Biochemist: The target is a bacterial phage tail protein: MDPILGTIVMFGFNFAPVGYLSCNGQQLGIQQNAALYSLLGVTYGGNGTTNFNLPDLRGRLPIGFGQGPGLSNYPLGQKAGSETSTLTVANLPAHTHALNAYAEGPAGNVAGPAGALPANTGGLDPEYRTSGTIVQMAPQGVGLTGAGQAFSNMPPYLAVNYCIASEGIYPQRP

The starting nanobody is: EVQLVESGGGVVQPGGSLRLSCVASRIIPRLLLTAWYRQTPGNQRDWLATILPDGMLLYADSVKGRFTVSRDNAKNTVYLQMNSLRPEDTALYYCRDERTLYWGQGTLVTVSS

Computed backbone of the complex, before any changes:
């Protein structure tokens, strides 16, 4: 059965059968592919005078074009998205880090801070306030964390061979 | 049944002009994507020119500047205007609807002194 010219299909084998081309974004001549060009135009690229491009579906998820209710508009041939993301301060939810200390009961038992938390000095001096002007201490008092590394956006996927019919029945416009 | 009919062929002197017509039956309601070919005895058909649905025109290098394709949608007709004809342009000329792949029967052009 002859396909409709310009049909995109998935194959389970690693070649484009006769009458099909792999969807690898390759450039075609308009003179040699006038019928296919009359359907695709430069939707997927090309200069529109001597050449045009096929879709490139390698590593891309196809989606329906147009605008569904409550969704963005997706013009035919639009490419977008990324395989990875990197978090920045703008993407993080608001969060805090606790500063801990020992309760006032037991007095401190070491002279230095390494491996210790603040504790009562044993003299019961008032070192804390509940009111007053707040100032920021040196920022080194809270260490940095996070390396800013990119992480994958890719869900579990299975690659198949997308091809487009380069020969076939010309579709009639309604 | 005959889907396309070429006409306008004939005998002309070198340097002369002819206009070929390609008329479609109602089975091809619009000649939107039409190409012209020619064939000499013993050879395959050579592509000459194409008119696309948007009106874009494509020409083979051998005829560029001498041949012009046009379309009259009201008459469902595509024309090939051939100027500065040469003896090597002698051939049987065909139109083809590139959407349906139907050929016409051909019209003979002879260029001789």
């Amino acid at each position: 059965m002859d396909p409709i010219l310009g049909t995109i299909v998935m194959f389970g084998f690693n070649f484009a059968p006769v009458g099909y081309l792999s969807c690898n974004g390759q450039q075609l001549g308009i003179q040699q592919n006038a019928a296919l060009y009359s359907l695709l135009g430069v939707t997927y690229g090309g200069n529109g005078t001597t050449n045009f491009n096929l879709p490139d579906l390698r590593g891309r998820l196809p989606i329906g074009f147009g605008q569904g209710p409550g969704l963005s508009n997706y013009p035919l041939g639009q490419k977008a998205g990324s395989e990875t993301s990197t978090l920045t301060v703008a993407n993080l939810p608001a969060h805090t880090h606790a500063l801990n200390a020992y309760a006032e009961g037991p007095a401190g038992n070491v002279a230095g801070p390494a491996g210790a938390l603040p504790a009562n000095t044993g003299g019961l001096d008032p070192e804390y306030r509940t009111s007053g002007t707040i100032v920021q201490m040196a920022p080194q008092g809270v260490g940095l964390t996070g390396a800013g590394q990119a992480f994958s956006n890719m869900p579990p996927y299975l690659a198949v061979n997308y091809c487009i019919a380069s020969e076939g029945i010309y579709p009639q416009r309604p | 049944e005959v889907q396309l009919v070429e006409s306008g062929g004939g005998v002309v002197q070198p340097g002369g002009s002819l206009r070929l017509s390609c008329v479609a039956s109602r089975i091809i309601p619009r000649l939107l994507l039409t190409a012209w070919y020619r064939q000499t005895p013993g050879n395959q058909r050579d592509w000459l020119a194409t008119i696309l649905p948007d009106g874009m025109l494509l020409y083979a290098d051998s005829v560029k500047g001498r041949f012009t394709v046009s379309r009259d949608n009201a008459k469902n007709t595509v024309y090939l205007q051939m100027n500065s004809l040469r003896p090597e342009d002698t051939a049987l000329y065909y139109c083809r609807d590139e959407r349906t792949l139907y050929w016409g029967q051909g019209t003979l052009v002879t260029v001789s002194s």

Structural biologist: All structures and binding changes here are computed predictions, not laboratory measurements.

Biochemist: Numbering sequentially along the nanobody, what does Leu33Trp/Leu52Ile do?

Structural biologist: Predicted affinity falls sharply. In the parent sequence, binder Leu33 in CDR1 rests against target Ala34 and Ala35, and Leu52 in CDR2 meets target Tyr37. The mutant has no reliable placement. Alanines let a neighbor come close to the helix backbone, so tryptophan may be too bulky, though the isoleucine could also be responsible.

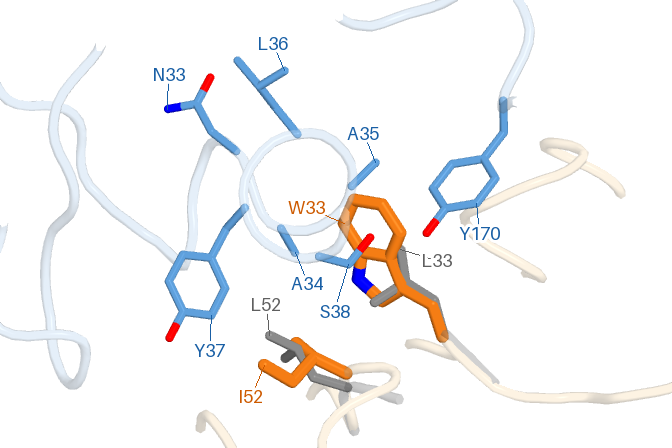
Leu33Trp/Leu52Ile is overlaid on the parent pose near target Ala34, Ala35 and Tyr37, with old side chains gray, new ones orange and target residues blue. Only one of the repeated predictions is pictured each time, with dashes for its possible hydrogen bonds; the text counts only contacts that most of the models share.

Biochemist: What about Leu33Thr/Leu58Ile?

Structural biologist: It ranks far lower than the parent sequence. Binder Leu58 in CDR2 normally contacts target Ile30 and Gln31, but the mutant's contacts are uncertain. Threonine is shorter and more polar than leucine and may cover the target alanines poorly, although its effect can't be separated from the other mutation's.

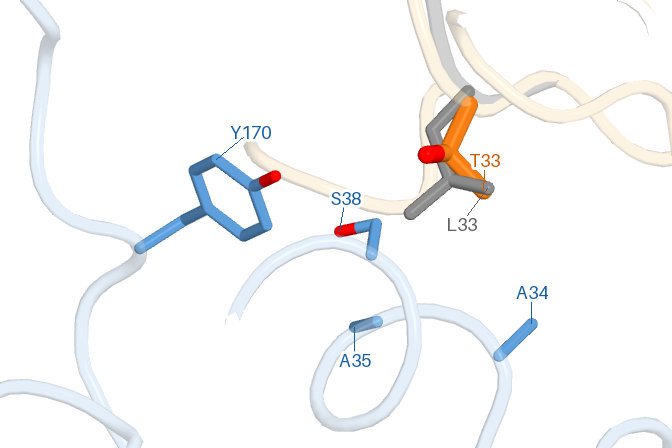
Leu33Thr is overlaid on the parent pose beside target Ala34 and Ala35.

Biochemist: How does Tyr59His/Arg99Lys fare?

Structural biologist: It is predicted to be strongly deleterious. Binder Tyr59 in CDR2 only grazes target Gln31, while Arg99 in CDR3 lies against target Tyr170. Lysine preserves the positive charge, yet no convincing complex emerges, so keeping that charge is not enough in this pairing.

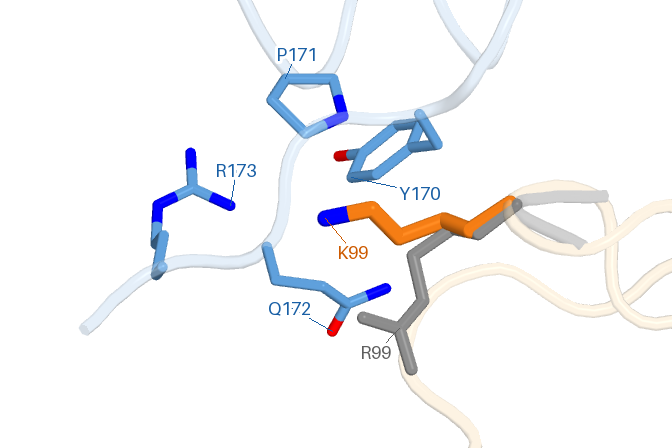
Arg99Lys is superimposed on the parent pose near target Tyr170 and Gln172.

Biochemist: And Pro53Asn/Arg99Gly?

Structural biologist: Predicted affinity falls steeply. Binder Pro53 in CDR2 sits against target Ser38 in the parent sequence, whereas the mutant can't be positioned with confidence. Losing proline may loosen CDR2, and glycine leaves no side chain to meet target Tyr170.

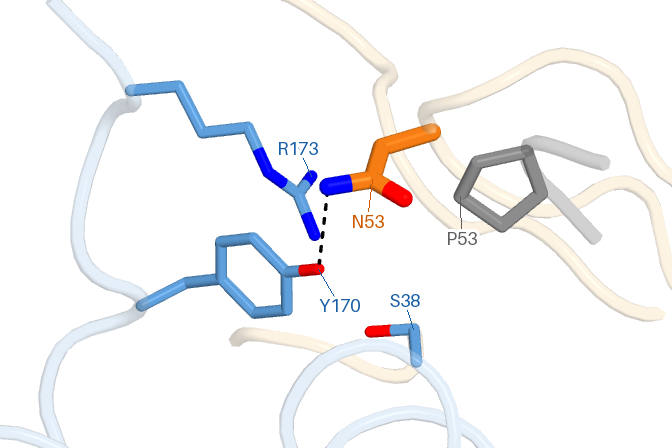
Pro53Asn is shown with target Ser38, Tyr170 and Arg173.

Biochemist: What happens with Met56Phe/Tyr59His?

Structural biologist: The design ranks much lower, and its binding mode is unresolved. Binder Met56 in CDR2 ordinarily contacts Thr49 in a target loop, where a rigid ring might fit less easily than flexible methionine. Tyr59His now appears in two losing designs, so it could matter despite the tyrosine's marginal contact.

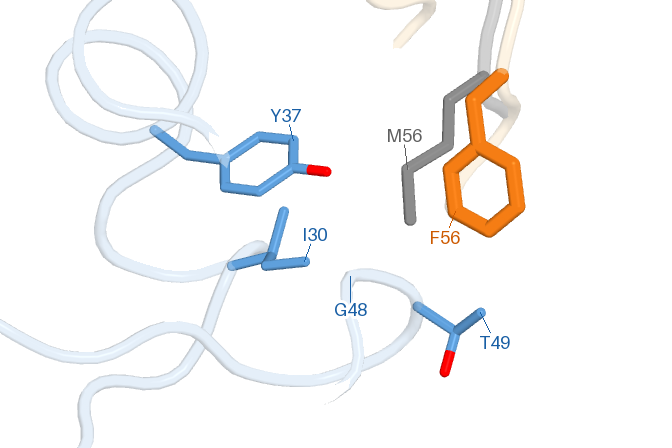
Met56Phe is overlaid on the parent pose near target Tyr37, Gly48 and Thr49.

Biochemist: What is the prediction for Pro53Asn/Arg99Trp?

Structural biologist: A large fall in predicted affinity. Tryptophan could in principle stack with target Tyr170 in place of arginine, but no dependable arrangement supports that. The proline beside target Ser38 is also gone again, so the tryptophan can't be judged alone.

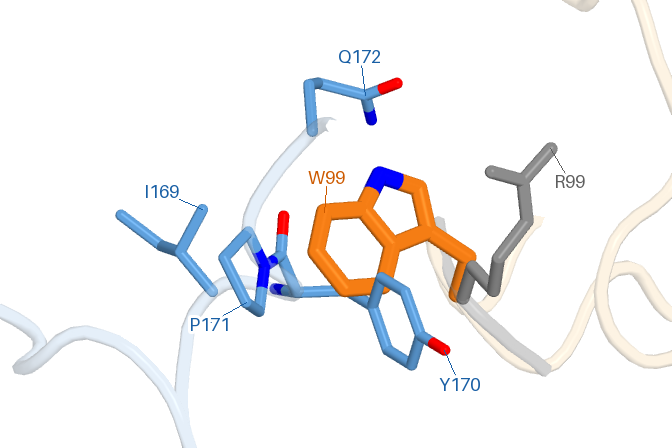
Arg99Trp is superimposed on the parent pose beside target Ile169, Tyr170 and Pro171.

Biochemist: How about Leu52Phe/Arg99Thr?

Structural biologist: Predicted affinity rises, and this becomes the parent sequence. Where binder Leu52 meets only target Tyr37, Phe52 reaches Ile30, Ala34 and Tyr37. Thr99 keeps the contact with target Tyr170, so that contact doesn't require a long, charged side chain. Binder Met56, meanwhile, loses its contact with target Thr49. The phenyl ring plausibly covers the largely hydrophobic helical patch more fully than leucine does, but either mutation could contribute to the gain.

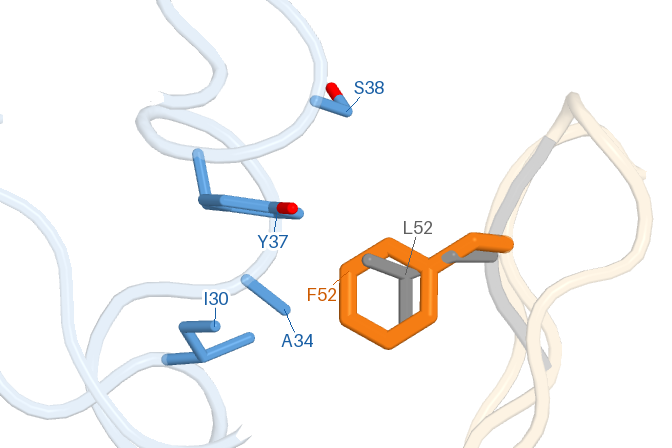
Leu52Phe is shown with target Ile30, Ala34, Tyr37 and Ser38.

Biochemist: From that sequence, what does Leu33Met/Phe52Ile do?

Structural biologist: It is predicted to be highly deleterious, with no trustworthy placement. Both original side chains contact target Ala34, and both replacements remain hydrophobic. That suggests this surface is sensitive to shape as well as greasiness.

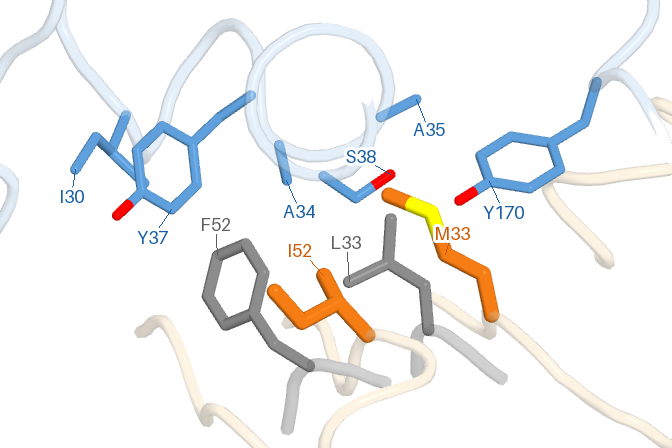
Leu33Met/Phe52Ile appears with target Ile30, Ala34, Ala35 and Tyr37.

Biochemist: And Phe52Gly/Thr99Tyr?

Structural biologist: That ranks far below the parent sequence. Glycine removes the ring spanning target Ile30, Ala34 and Tyr37, while tyrosine adds bulk where threonine meets target Tyr170. A gap at one site or crowding at the other is plausible, but the modelled complex is too uncertain to tell.

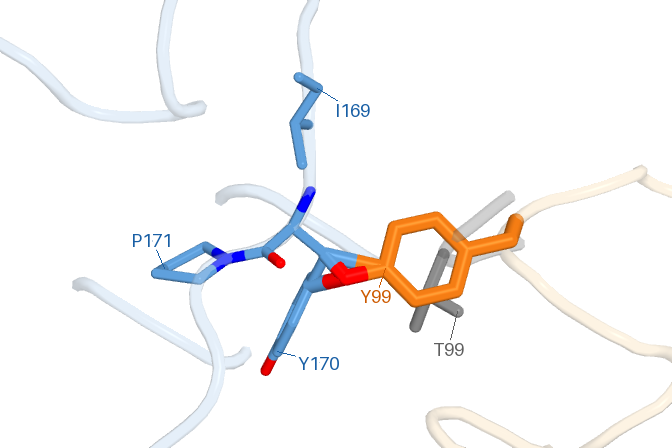
Thr99Tyr is shown with target Ile169, Tyr170 and Pro171.

Biochemist: What comes of Phe52Leu/Leu58Asn?

Structural biologist: Predicted affinity falls a long way, and the nanobody has no clear position. Returning to Leu52 presumably gives up the ring's wider reach. Asparagine at 58 also puts a polar amide where leucine meets target Ile30 and Gln31, probably a poor partner for the isoleucine.

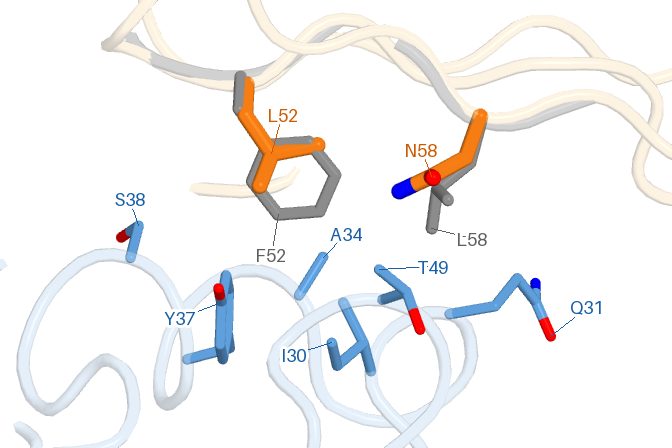
Phe52Leu/Leu58Asn is overlaid on the parent pose near target Ile30, Gln31 and Tyr37.

Biochemist: What about Phe52Leu/Thr99Glu?

Structural biologist: It ranks much lower, with no interpretable contacts. The ring is lost again, and a negative charge may be unwelcome against the aromatic face of target Tyr170. Every design that shrinks Phe52 has fared badly, though always with a second mutation.

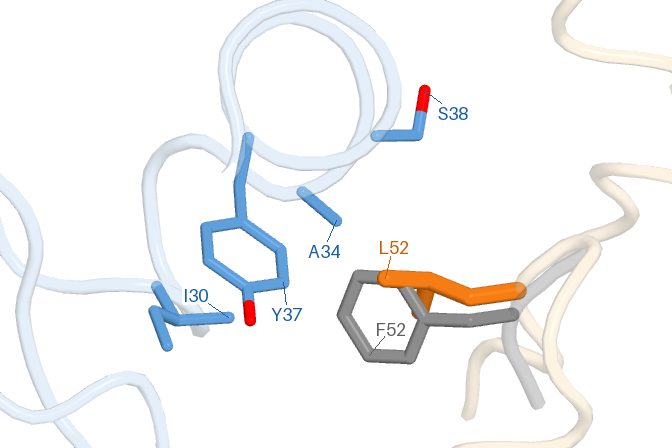
Phe52Leu appears beside target Ile30, Ala34 and Tyr37.

Biochemist: How does Leu58Ile/Glu98Leu compare?

Structural biologist: It is predicted to be beneficial, and both mutations join the parent sequence. Binder Ile58 keeps leucine's contact with target Gln31 but not with Ile30. In CDR3, Glu98 just brushes target Ala35, and Leu98 lightly touches both Ala34 and Ala35. These contacts don't readily explain the gain, though removing a charge near a nonpolar surface may help. Since Leu58Ile is acceptable here, Leu33Thr looks the likelier cause of their earlier joint loss, albeit in a different background.

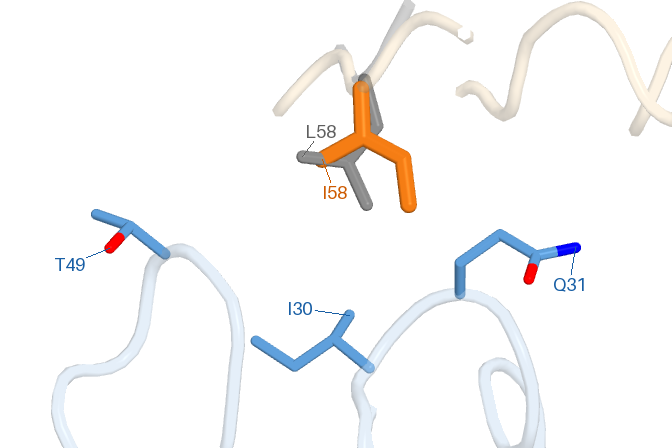
Leu58Ile is shown with target Ile30, Gln31 and Thr49.

Biochemist: On that background, what does Leu33Ile/Thr99Arg do?

Structural biologist: Predicted affinity falls sharply, leaving no credible docking. Arginine contacts target Tyr170 in the starting design, so suspicion leans toward Ile33, whose branch near the backbone may fit target Ala34 and Ala35 poorly. Still, restoring arginine could also undo part of an earlier gain.

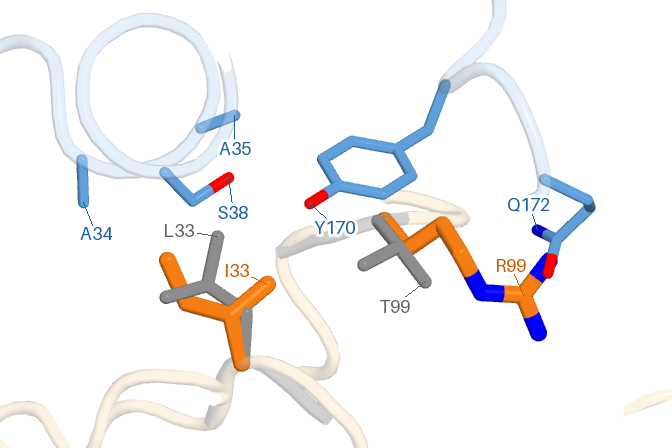
Leu33Ile/Thr99Arg is superimposed on the parent pose near target Ala34, Ala35 and Tyr170.

Biochemist: And Pro53Asn/Leu98Trp?

Structural biologist: The pair is predicted to be strongly deleterious, and its contacts are undetermined. Every design with Pro53Asn ranks far lower, consistent with proline shaping the loop against target Ser38. Tryptophan may also be too large for the spot where leucine skims the target alanines.

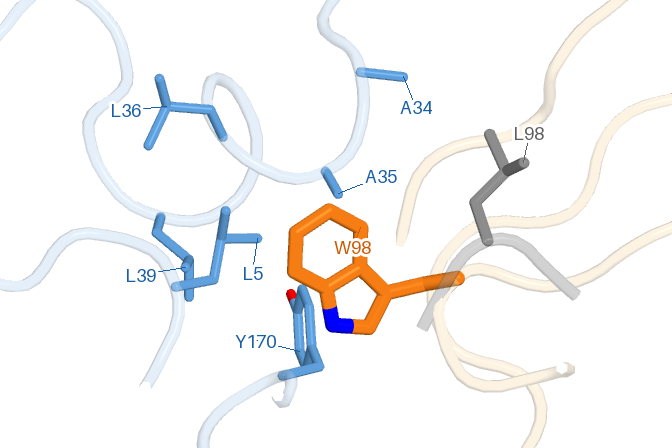
Leu98Trp is overlaid on the parent pose near target Leu5, Ala34 and Ala35.

Biochemist: What happens with Leu98Phe/Thr99Ala?

Structural biologist: It ranks far lower and can't be placed reliably. Phenylalanine might crowd target Ala34 and Ala35, while alanine offers target Tyr170 less surface than threonine does. Either could account for the loss.

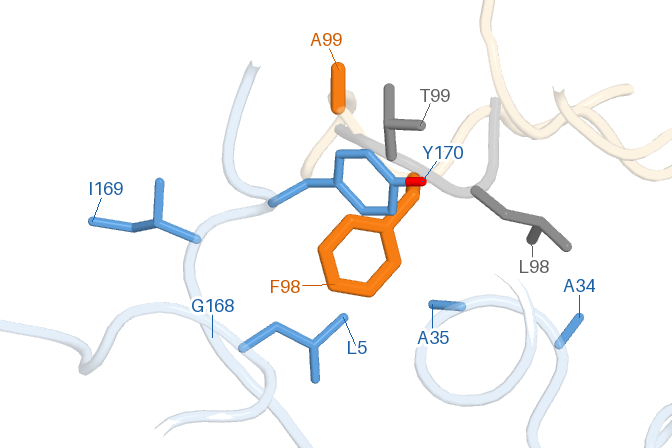
Leu98Phe/Thr99Ala appears with target Ala34, Ala35 and Tyr170.

Biochemist: How about Phe52Trp/Met56Tyr?

Structural biologist: Predicted affinity falls heavily. In the current parent sequence, binder Met56 contacts target Thr49 again and shares target Tyr37 with Phe52. Enlarging both binder residues may overfill that space, although the mutant's geometry is too doubtful to confirm it.

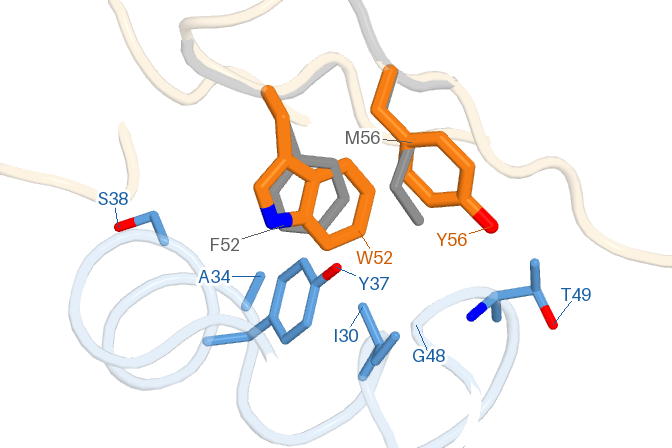
Phe52Trp/Met56Tyr is superimposed on the parent pose near target Ile30, Tyr37 and Thr49.

Biochemist: Which design ranks highest overall?

Structural biologist: The one carrying Leu52Phe/Leu58Ile/Glu98Leu/Arg99Thr. It ranks far above the start, with a moderately confident predicted interface. Its sequence is: EVQLVESGGGVVQPGGSLRLSCVASRIIPRLLLTAWYRQTPGNQRDWLATIFPDGMLIYADSVKGRFTVSRDNAKNTVYLQMNSLRPEDTALYYCRDLTTLYWGQGTLVTVSS

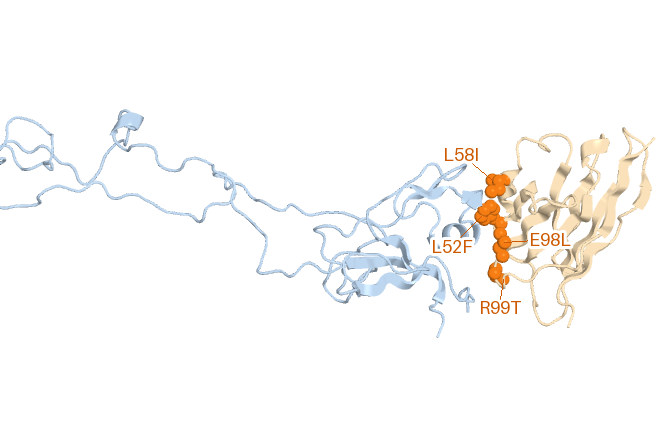
The final complex shows the target in pale blue and the binder in pale orange, with side chains that differ from the start as orange spheres.

Biochemist: So what does this target want from a binder?

Structural biologist: The predictions favor closely fitted, mostly nonpolar side chains over the target's helical surface from Ile30 to Ser38. On the binder, that means leucine at 33 against the two alanines, phenylalanine at 52 across target Ile30, Ala34 and Tyr37, and proline at 53 beside target Ser38. Around them, framework Trp47 and CDR2 Ile58 meet target Gln31, and flexible Met56 spans target Tyr37 and Thr49. In CDR3, the favored pair is uncharged and modest in size, with leucine at 98 on the rim and threonine at 99 against target Tyr170.

The predictions disfavor designs that replace binder Leu33, even conservatively, or shrink Phe52 or enlarge it to tryptophan. The same goes for asparagine at 53 or 58, histidine at 59, and aromatic rings at 56, 98 or 99. Because the mutations all come in pairs, these preferences are inferred from combinations, and no single residue's effect is established.